The target is an amino acid-binding protein from the TACK group.

Target sequence: MWSIIVKKFEEAPAKLKVAKLLVENGFRIGENGKIYCGDIEIPDTKIARVLNVDRRVVRETVKYIMSDEMLKKVFTRLKPAGALLRDVATLFSYGVLEIRAEPSAVGIIAGVTEALAKAGISIRQIHAEDPDLNPDPKLIIITEKPVPGEVIPEILKVPNVKSVTIIQG

Starting binder sequence: MSRRRRRLFEIALEVLSAFKEKDPEAVKGKSIDELVELFLSEDDPKYDENGLLRFRVYRDDDGDWQPEPA

This is the structural model for those sequences.
């Protein structure tokens, strides 16, 4: 899906930056041409400032999206997915793992979650980064308690897992 | 040793001891002290933008477990 969207911007790298920000944050385009996070309007100038682009690039990106039938359907339907807990998890004594694996591999989540379950570790959140949007996609797992070190070798035995990062505060 | 450094050392010791026990061939020929020194090199970036400690184990092309890719 995202590879098809990226291709529609191949001649417009500045517009792609805007579109990518919308997708990554779940920002939708309303019928009035304005950008929203849920029901909260996000001004073009704030997006332009964050991306270091002219505000006209943001306005023209919205216009381009709304003129394409597929892009319009996608970008009018985006929703935020809630907060990624990674950076606050240690404040609540949650565990945090980041796992890198072969992008096309099947069974990564199944193998990792099995290893955690066998160790009696409950999961609070799983977030899999999109490989079309991220050059180094990660699987981020937030656990209800810190993961004991003895579980790490079991996770690394899951076929096609390349690395595991334990994050601690 | 700072609080953050001590936490990283504790994590490293726990994880690397588990490797010596459960997958000794992947760390063959190294003592616990050698593994800890390898994984806690002071030249390695081990902190994120929020100051959180990161301990990473990576599998190289030979199938051995290493602290970071080259």

Every structure and every effect on binding described here comes from computer modelling, and none has been measured.

Is the binder expected to bind better with Leu52 to Glu, Leu53 to Ser and Phe55 to Leu?

Prediction: No, worse. In the starting design, loop residue Leu52 rests against the target's Ile167 and Gln168, while strand residues Leu53 and Phe55 form backbone hydrogen bonds with its Gln168 and Ile166. The variant has no reliable placement, perhaps because this hydrophobic stretch becomes more polar.

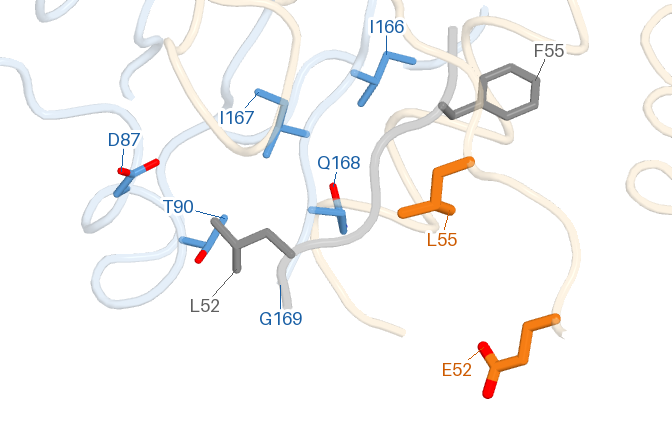
Leu52 to Glu and Phe55 to Leu, laid onto the earlier pose near target Ile166, Ile167 and Gln168, with old side chains gray, new ones orange and target residues blue. In every panel, a dashed line is a polar contact in that particular model; some don't hold up in repeat predictions, and the text doesn't count them.

What's the likely effect of Ile11 to Phe, Glu14 to Ser and Phe19 to Lys?

Prediction: Likely a loss in binding. All lie in the binder's first helix, where Ile11 touches the target's Gln168, Glu14 hydrogen-bonds to its Gly149 backbone, and Phe19 covers its Pro153 and Leu156. The variant's position is uncertain, and no single change can be blamed.

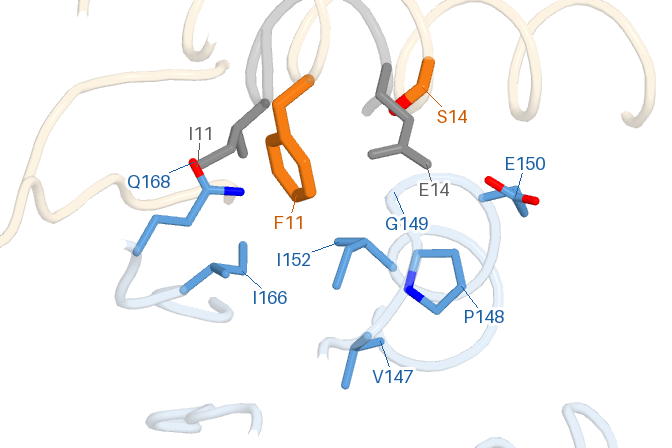
Ile11 to Phe and Glu14 to Ser near target Pro148, Gly149 and Gln168.

How do Phe19 to Gln, Phe55 to Val and Arg59 to Asn affect binding?

Prediction: Negative. Besides replacing both aromatic rings, this step shortens binder strand residue Arg59, which hydrogen-bonds to the backbone of the target's Leu156 and Lys162. Asparagine may lack the reach, but no dependable complex emerges to show it.

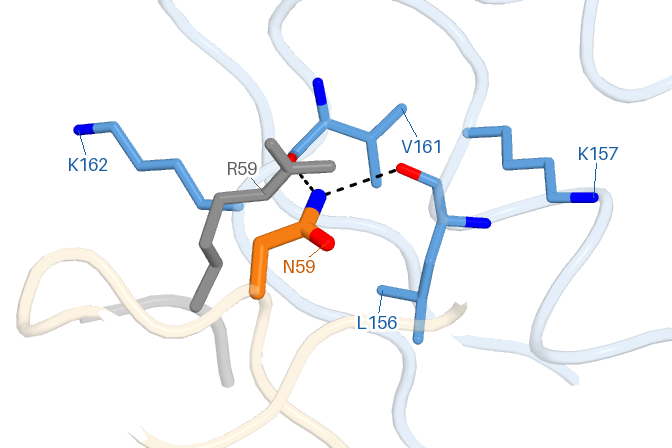
Arg59 to Asn beside target Leu156 and Lys162.

Is binding expected to improve with Phe19 to Tyr alone?

Prediction: No, it is worse. Tyrosine keeps the ring that meets the target's Pro153 and Leu156 and adds a hydroxyl, and the binder no longer settles convincingly. That nonpolar patch may have no room for the addition.

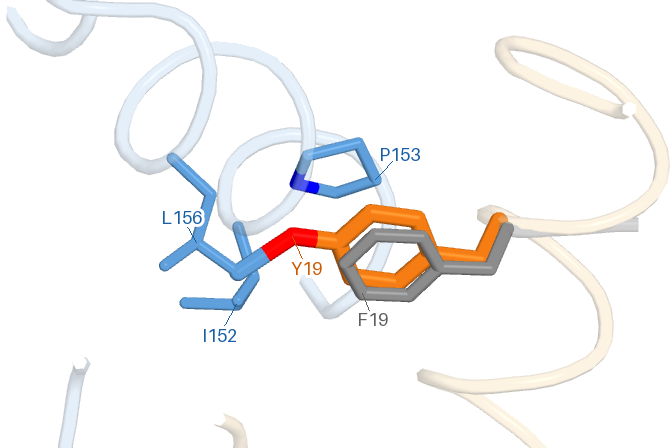
Phe19 to Tyr beside target Ile152, Pro153 and Leu156.

What's the likely effect of Phe19 to Arg?

Prediction: Likely a loss in binding. A long, charged side chain replaces the ring facing the target's Pro153 and Leu156, and the arrangement is again uncertain. Both bulk and charge could be unwelcome here.

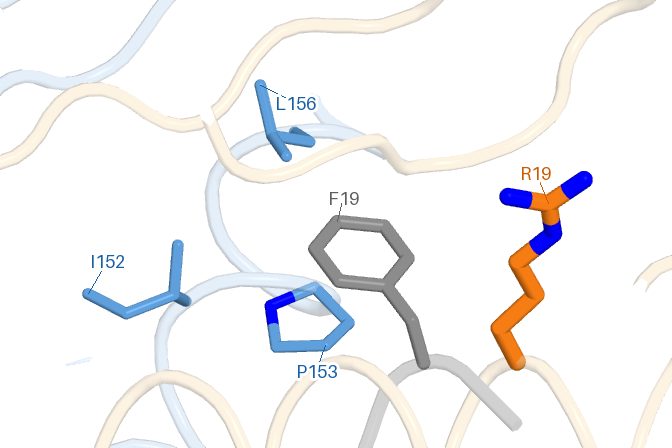
Arg in place of Phe19, near target Ile152, Pro153 and Leu156.

What does Phe19 to Ala do to binding?

Prediction: Positive, and strongly so. Alanine only grazes the target's Pro153, but other binder residues gain contacts: Lys22 and Trp65 with Pro153, and Arg59 with Leu156. Lys22's hydrogen bond to the target's Glu150 backbone drops out in this comparison.

The ring probably crowded the interface, which would also fit the losses with tyrosine and arginine. A residue can touch the target extensively and still be in the way. This becomes the best design so far, and Ala19 is carried forward.

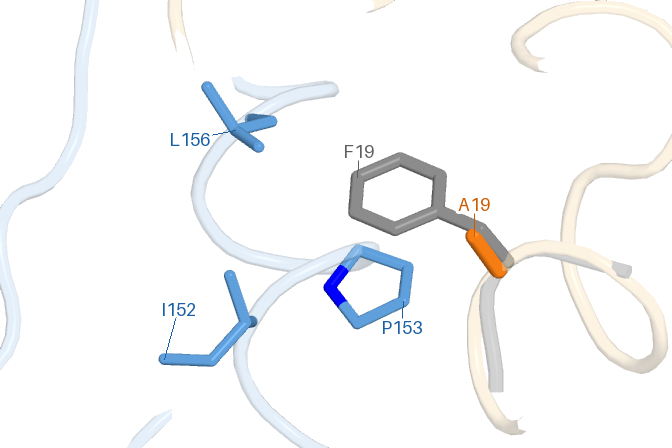
Phe19 to Ala facing target Ile152, Pro153 and Leu156.

Is the binder expected to do better with Ile11 to Glu, Leu53 to Phe and Arg54 to His?

Prediction: No, much worse than the best design so far. Glu11 nearly loses touch with the target's Gln168, and His54 lacks arginine's salt bridge to its Glu98, while Phe53 keeps leucine's contacts. The binder's helix also seems to shift, as Glu14 leaves the target's Gly149 and Ala18 leaves its Pro153. These effects cannot be separated.

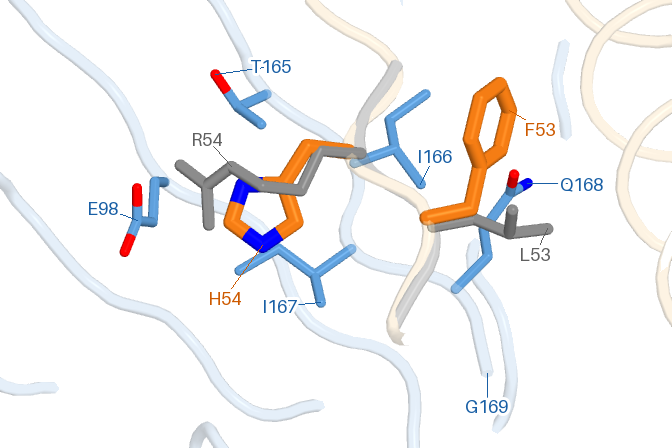
Arg54 to His and Leu53 to Phe near target Glu98, Thr165, Ile167 and Gln168.

What's the likely result of Val15 to Ala, Ala18 to Val and Phe55 to Lys?

Prediction: Likely a large loss in binding. On the binder's helix, Val15 sits against the target's Ile152, and Ala18 against its Glu150 and Pro153. Shrinking one and enlarging the other may spoil the fit, as may a charge at binder position 55. No trustworthy placement remains.

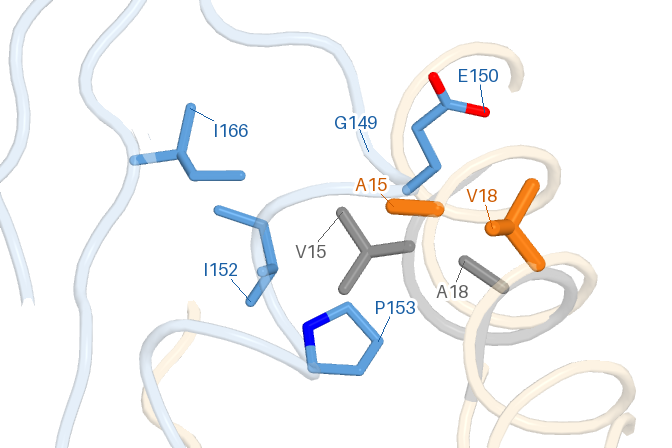
Ala18 to Val and Val15 to Ala, laid onto the earlier pose near target Glu150, Ile152 and Pro153.

In brief, how do Ala19 to Leu, Phe55 to Met and Arg59 to Lys affect binding?

Prediction: Strongly negative, with no settled complex. Leucine restores bulk near the target's Pro153, methionine removes the ring near its Ile166, and lysine keeps the charge near its Leu156 but loses arginine's broad hydrogen-bonding tip. Any of these could contribute.

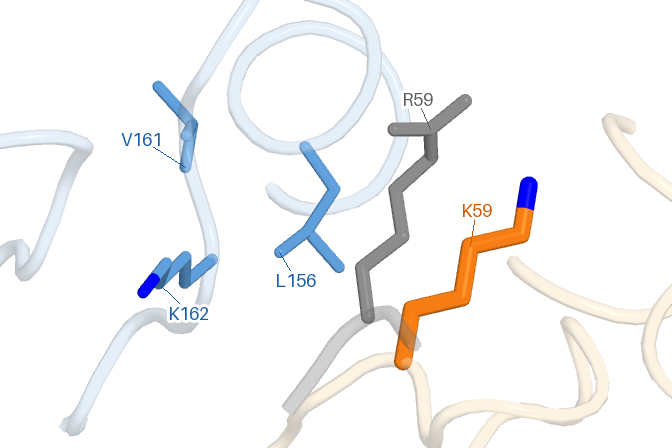
Arg59 to Lys near target Leu156, Val161 and Lys162.

Is binding expected to be better with Arg54 to Thr?

Prediction: No, worse. Threonine still lies against the target's Thr165 and Ile167 but cannot form a salt bridge with its Glu98, which plausibly explains the loss. Gains elsewhere, a salt bridge from binder Asp48 to target Arg86 and a hydrogen bond from binder Arg59 to target Val161, do not compensate.

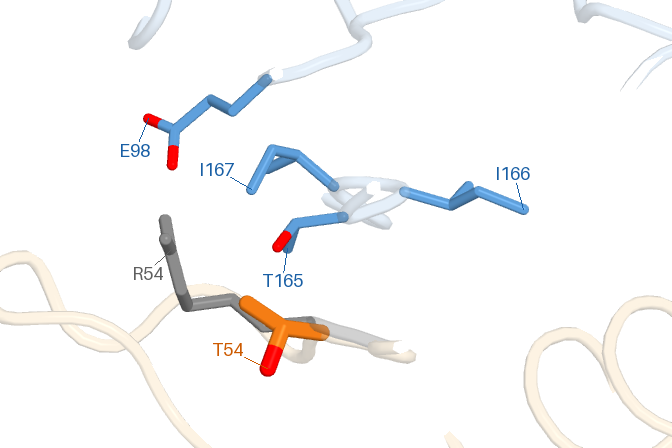
Arg54 to Thr beside target Glu98, Thr165 and Ile167.

What's the likely effect of Leu53 to Glu?

Prediction: Likely a loss in binding. The backbone hydrogen bond to the target's Gln168 survives, but the side chain no longer nestles against that residue. Next door, binder Arg54 loses the target's Glu98 and Ile167, while Asp48 and Arg59 make the same gains as in the previous step. A charge may suit this strand position less than a nonpolar group does.

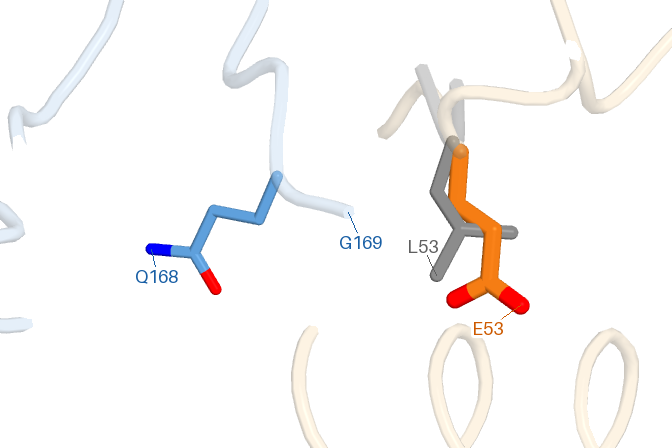
Leu53 to Glu near target Gln168 and Gly169.

Briefly, what do Glu14 to Gln, Arg56 to Asn and Arg59 to Gly do to binding?

Prediction: The effect is strongly negative. Binder Arg56 hydrogen-bonds to the target's Thr165, though it sits near the like-charged Arg100. Any relief from removing that charge may be outweighed by altering Glu14 or by placing a flexible glycine in the strand, opposite the target's Lys162. The variant cannot be positioned with confidence.

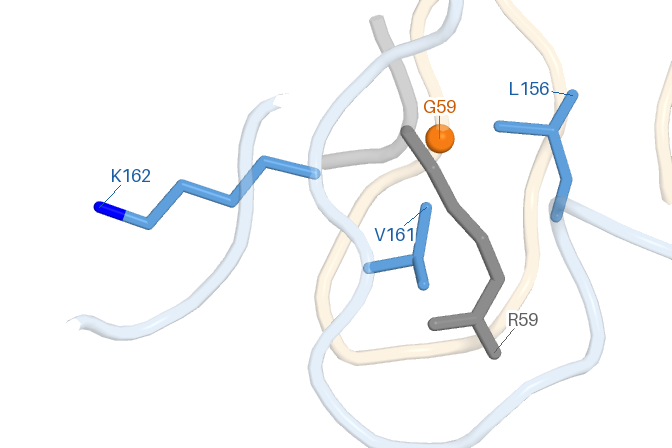
Arg59 to Gly near target Leu156, Val161 and Lys162.

Is the binder expected to bind better with Ile11 to Thr, Glu14 to Gln and Phe55 to Met?

Prediction: No, much worse. Threonine offers less nonpolar surface to the target's Gln168, glutamine removes the charge beside its Gly149 backbone, and methionine replaces the ring near its Ile166. With no clear binding arrangement, the cause stays open.

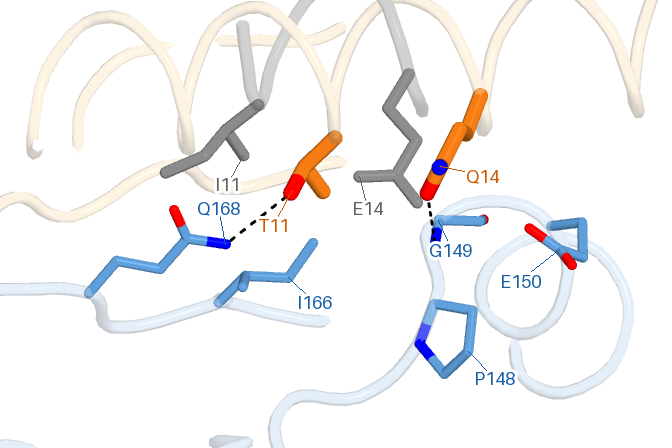
Glu14 to Gln and Ile11 to Thr near target Pro148, Gly149 and Gln168.

What's the likely effect of Phe55 to Ile by itself?

Prediction: Likely a large loss in binding, and the placement becomes unreliable. In the best design so far, Phe55's only steady target contact is a backbone hydrogen bond to Ile166, which isoleucine could also make, so contacts do not explain this. The ring may support the binder's own fold, an idea consistent with the losses in every earlier step that replaces it.

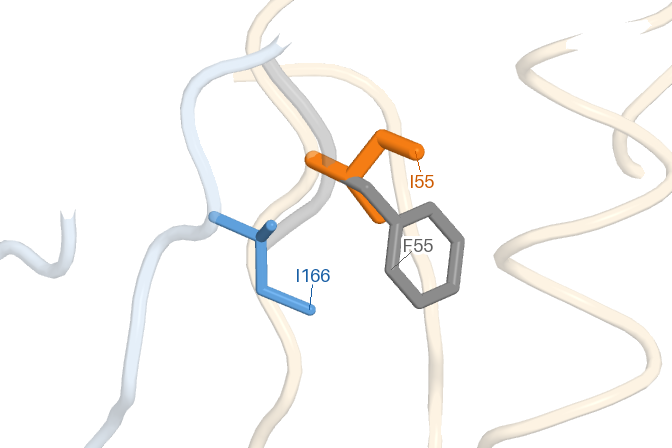
Phe55 to Ile next to target Ile166.

In short, how do Ala18 to His, Phe55 to Ile and Arg59 to Lys affect binding?

Prediction: Strongly negative, again without a credible complex. Histidine might crowd the target's Glu150 and Pro153, and lysine might hold its Leu156 less well. But Ile55 alone already brings a large predicted loss, so little can be learned about the other changes.

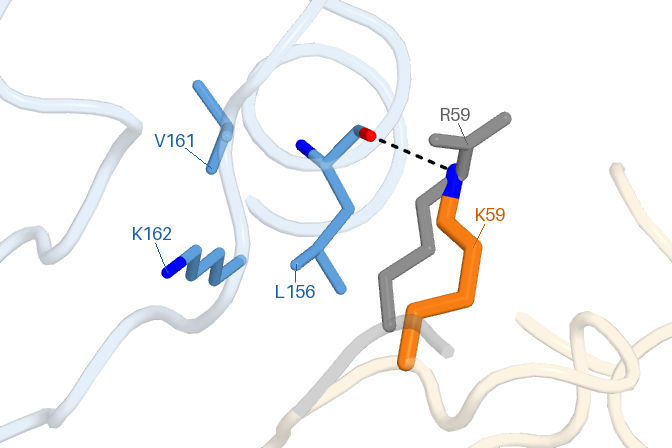
Lys replacing Arg59 beside target Leu156, Val161 and Lys162.

Is binding expected to improve with Leu52 to Val?

Prediction: No, it is much worse. From the binder's loop, leucine spans the target's Asp87, Ile167 and Gln168, whereas valine reaches only Gln168. Neighboring binder Leu53 also loses its side-chain contact with that residue. Length appears to matter at position 52.

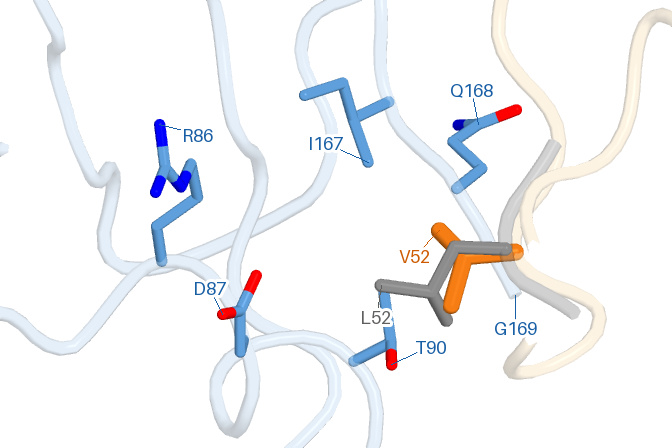
Leu52 to Val near target Asp87, Ile167 and Gln168.

What's the likely effect of Asn50 to Tyr, Leu52 to Arg and Leu53 to Ile?

Prediction: Likely a gain in binding. Where binder Asn50 only brushes the target's Asp87, tyrosine leans on it and hydrogen-bonds to it. Arg52 forms a salt bridge with Asp87, hydrogen-bonds to the target's Thr90 and Arg86 backbone, and lies along its Ile167 and Gly169. Ile53 keeps just the backbone bond to the target's Gln168.

Binder Asp48 is no longer close to the like-charged Asp87, while Arg54 gives up the target's Glu98 and Ile167. Long side chains that donate hydrogen bonds plausibly suit this acidic spot, though no change is isolated. All three are carried forward in the new best design so far.

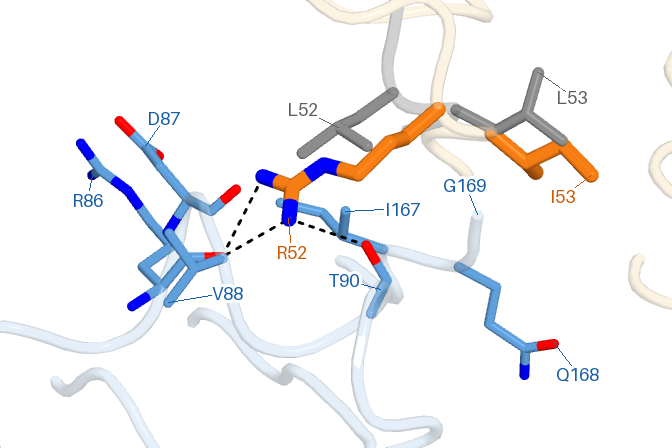
Leu52 to Arg and Leu53 to Ile near target Arg86, Asp87, Thr90, Ile167 and Gln168.

How do Phe9 to Leu, Lys22 to Gln and Tyr58 to Phe affect binding?

Prediction: Neutral. Binder position 9 has no lasting target contact either way. Gln22 keeps lysine's contacts with the target's Glu150, Pro153 and Lys157, and Phe58 meets its Ser163 as tyrosine does. Binder Arg54 regains its salt bridge to the target's Glu98 without an evident benefit. These changes are not kept.

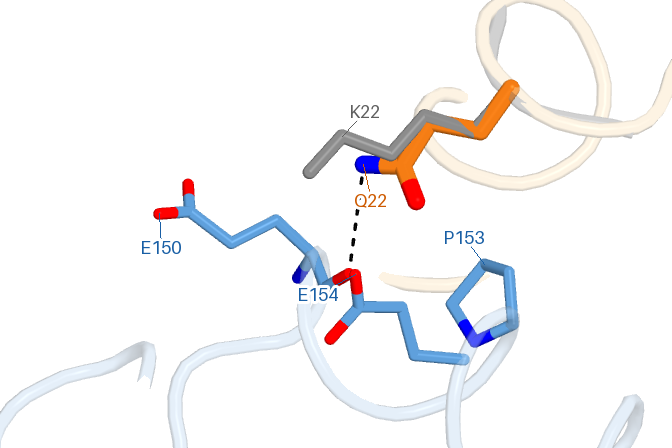
Lys22 to Gln beside target Glu150, Pro153 and Glu154.

The best design overall carries Phe19 to Ala, Asn50 to Tyr, Leu52 to Arg and Leu53 to Ile. It is predicted to bind far better than the start, with a confidently modelled interface.

Final sequence: MSRRRRRLFEIALEVLSAAKEKDPEAVKGKSIDELVELFLSEDDPKYDEYGRIRFRVYRDDDGDWQPEPA

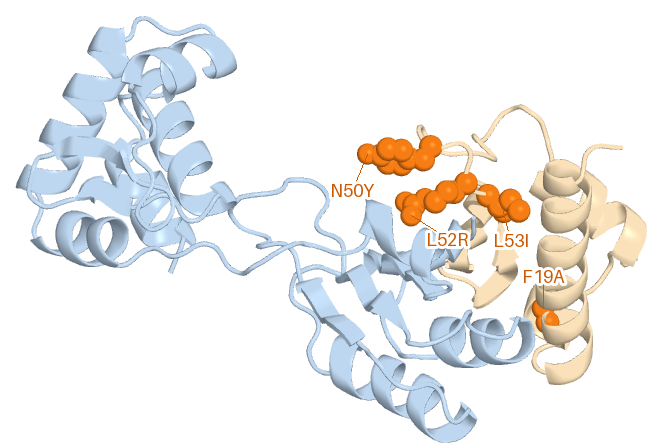
The whole final complex, with the target pale blue, the binder pale orange and side chains that differ from the start as orange spheres.

What does this target want from a binder?

The predictions favor a strand that pairs backbone to backbone with the target's Gln168, Ile166, Val164 and Lys162, through binder positions 53, 55, 57 and 59. They favor nonpolar residues at 53 and 57 and phenylalanine at 55. Arg59, together with Val57 and Trp65, covers the target's Leu156, though it is never changed alone.

On the binder's helix, they favor tiny alanine at 19, near the target's Pro153. Ile11, Glu14, Val15 and Ala18 are best retained, although the evidence comes only from combined changes. In the loop, they favor Tyr50 with a long, positive Arg52 facing the target's Asp87.

The modelled losses argue against bulk at binder position 19, a short side chain at 52, an acid at 53, threonine for Arg54 and removal of the ring at 55. Conservative changes at 9, 22 and 58 appear to be tolerated together.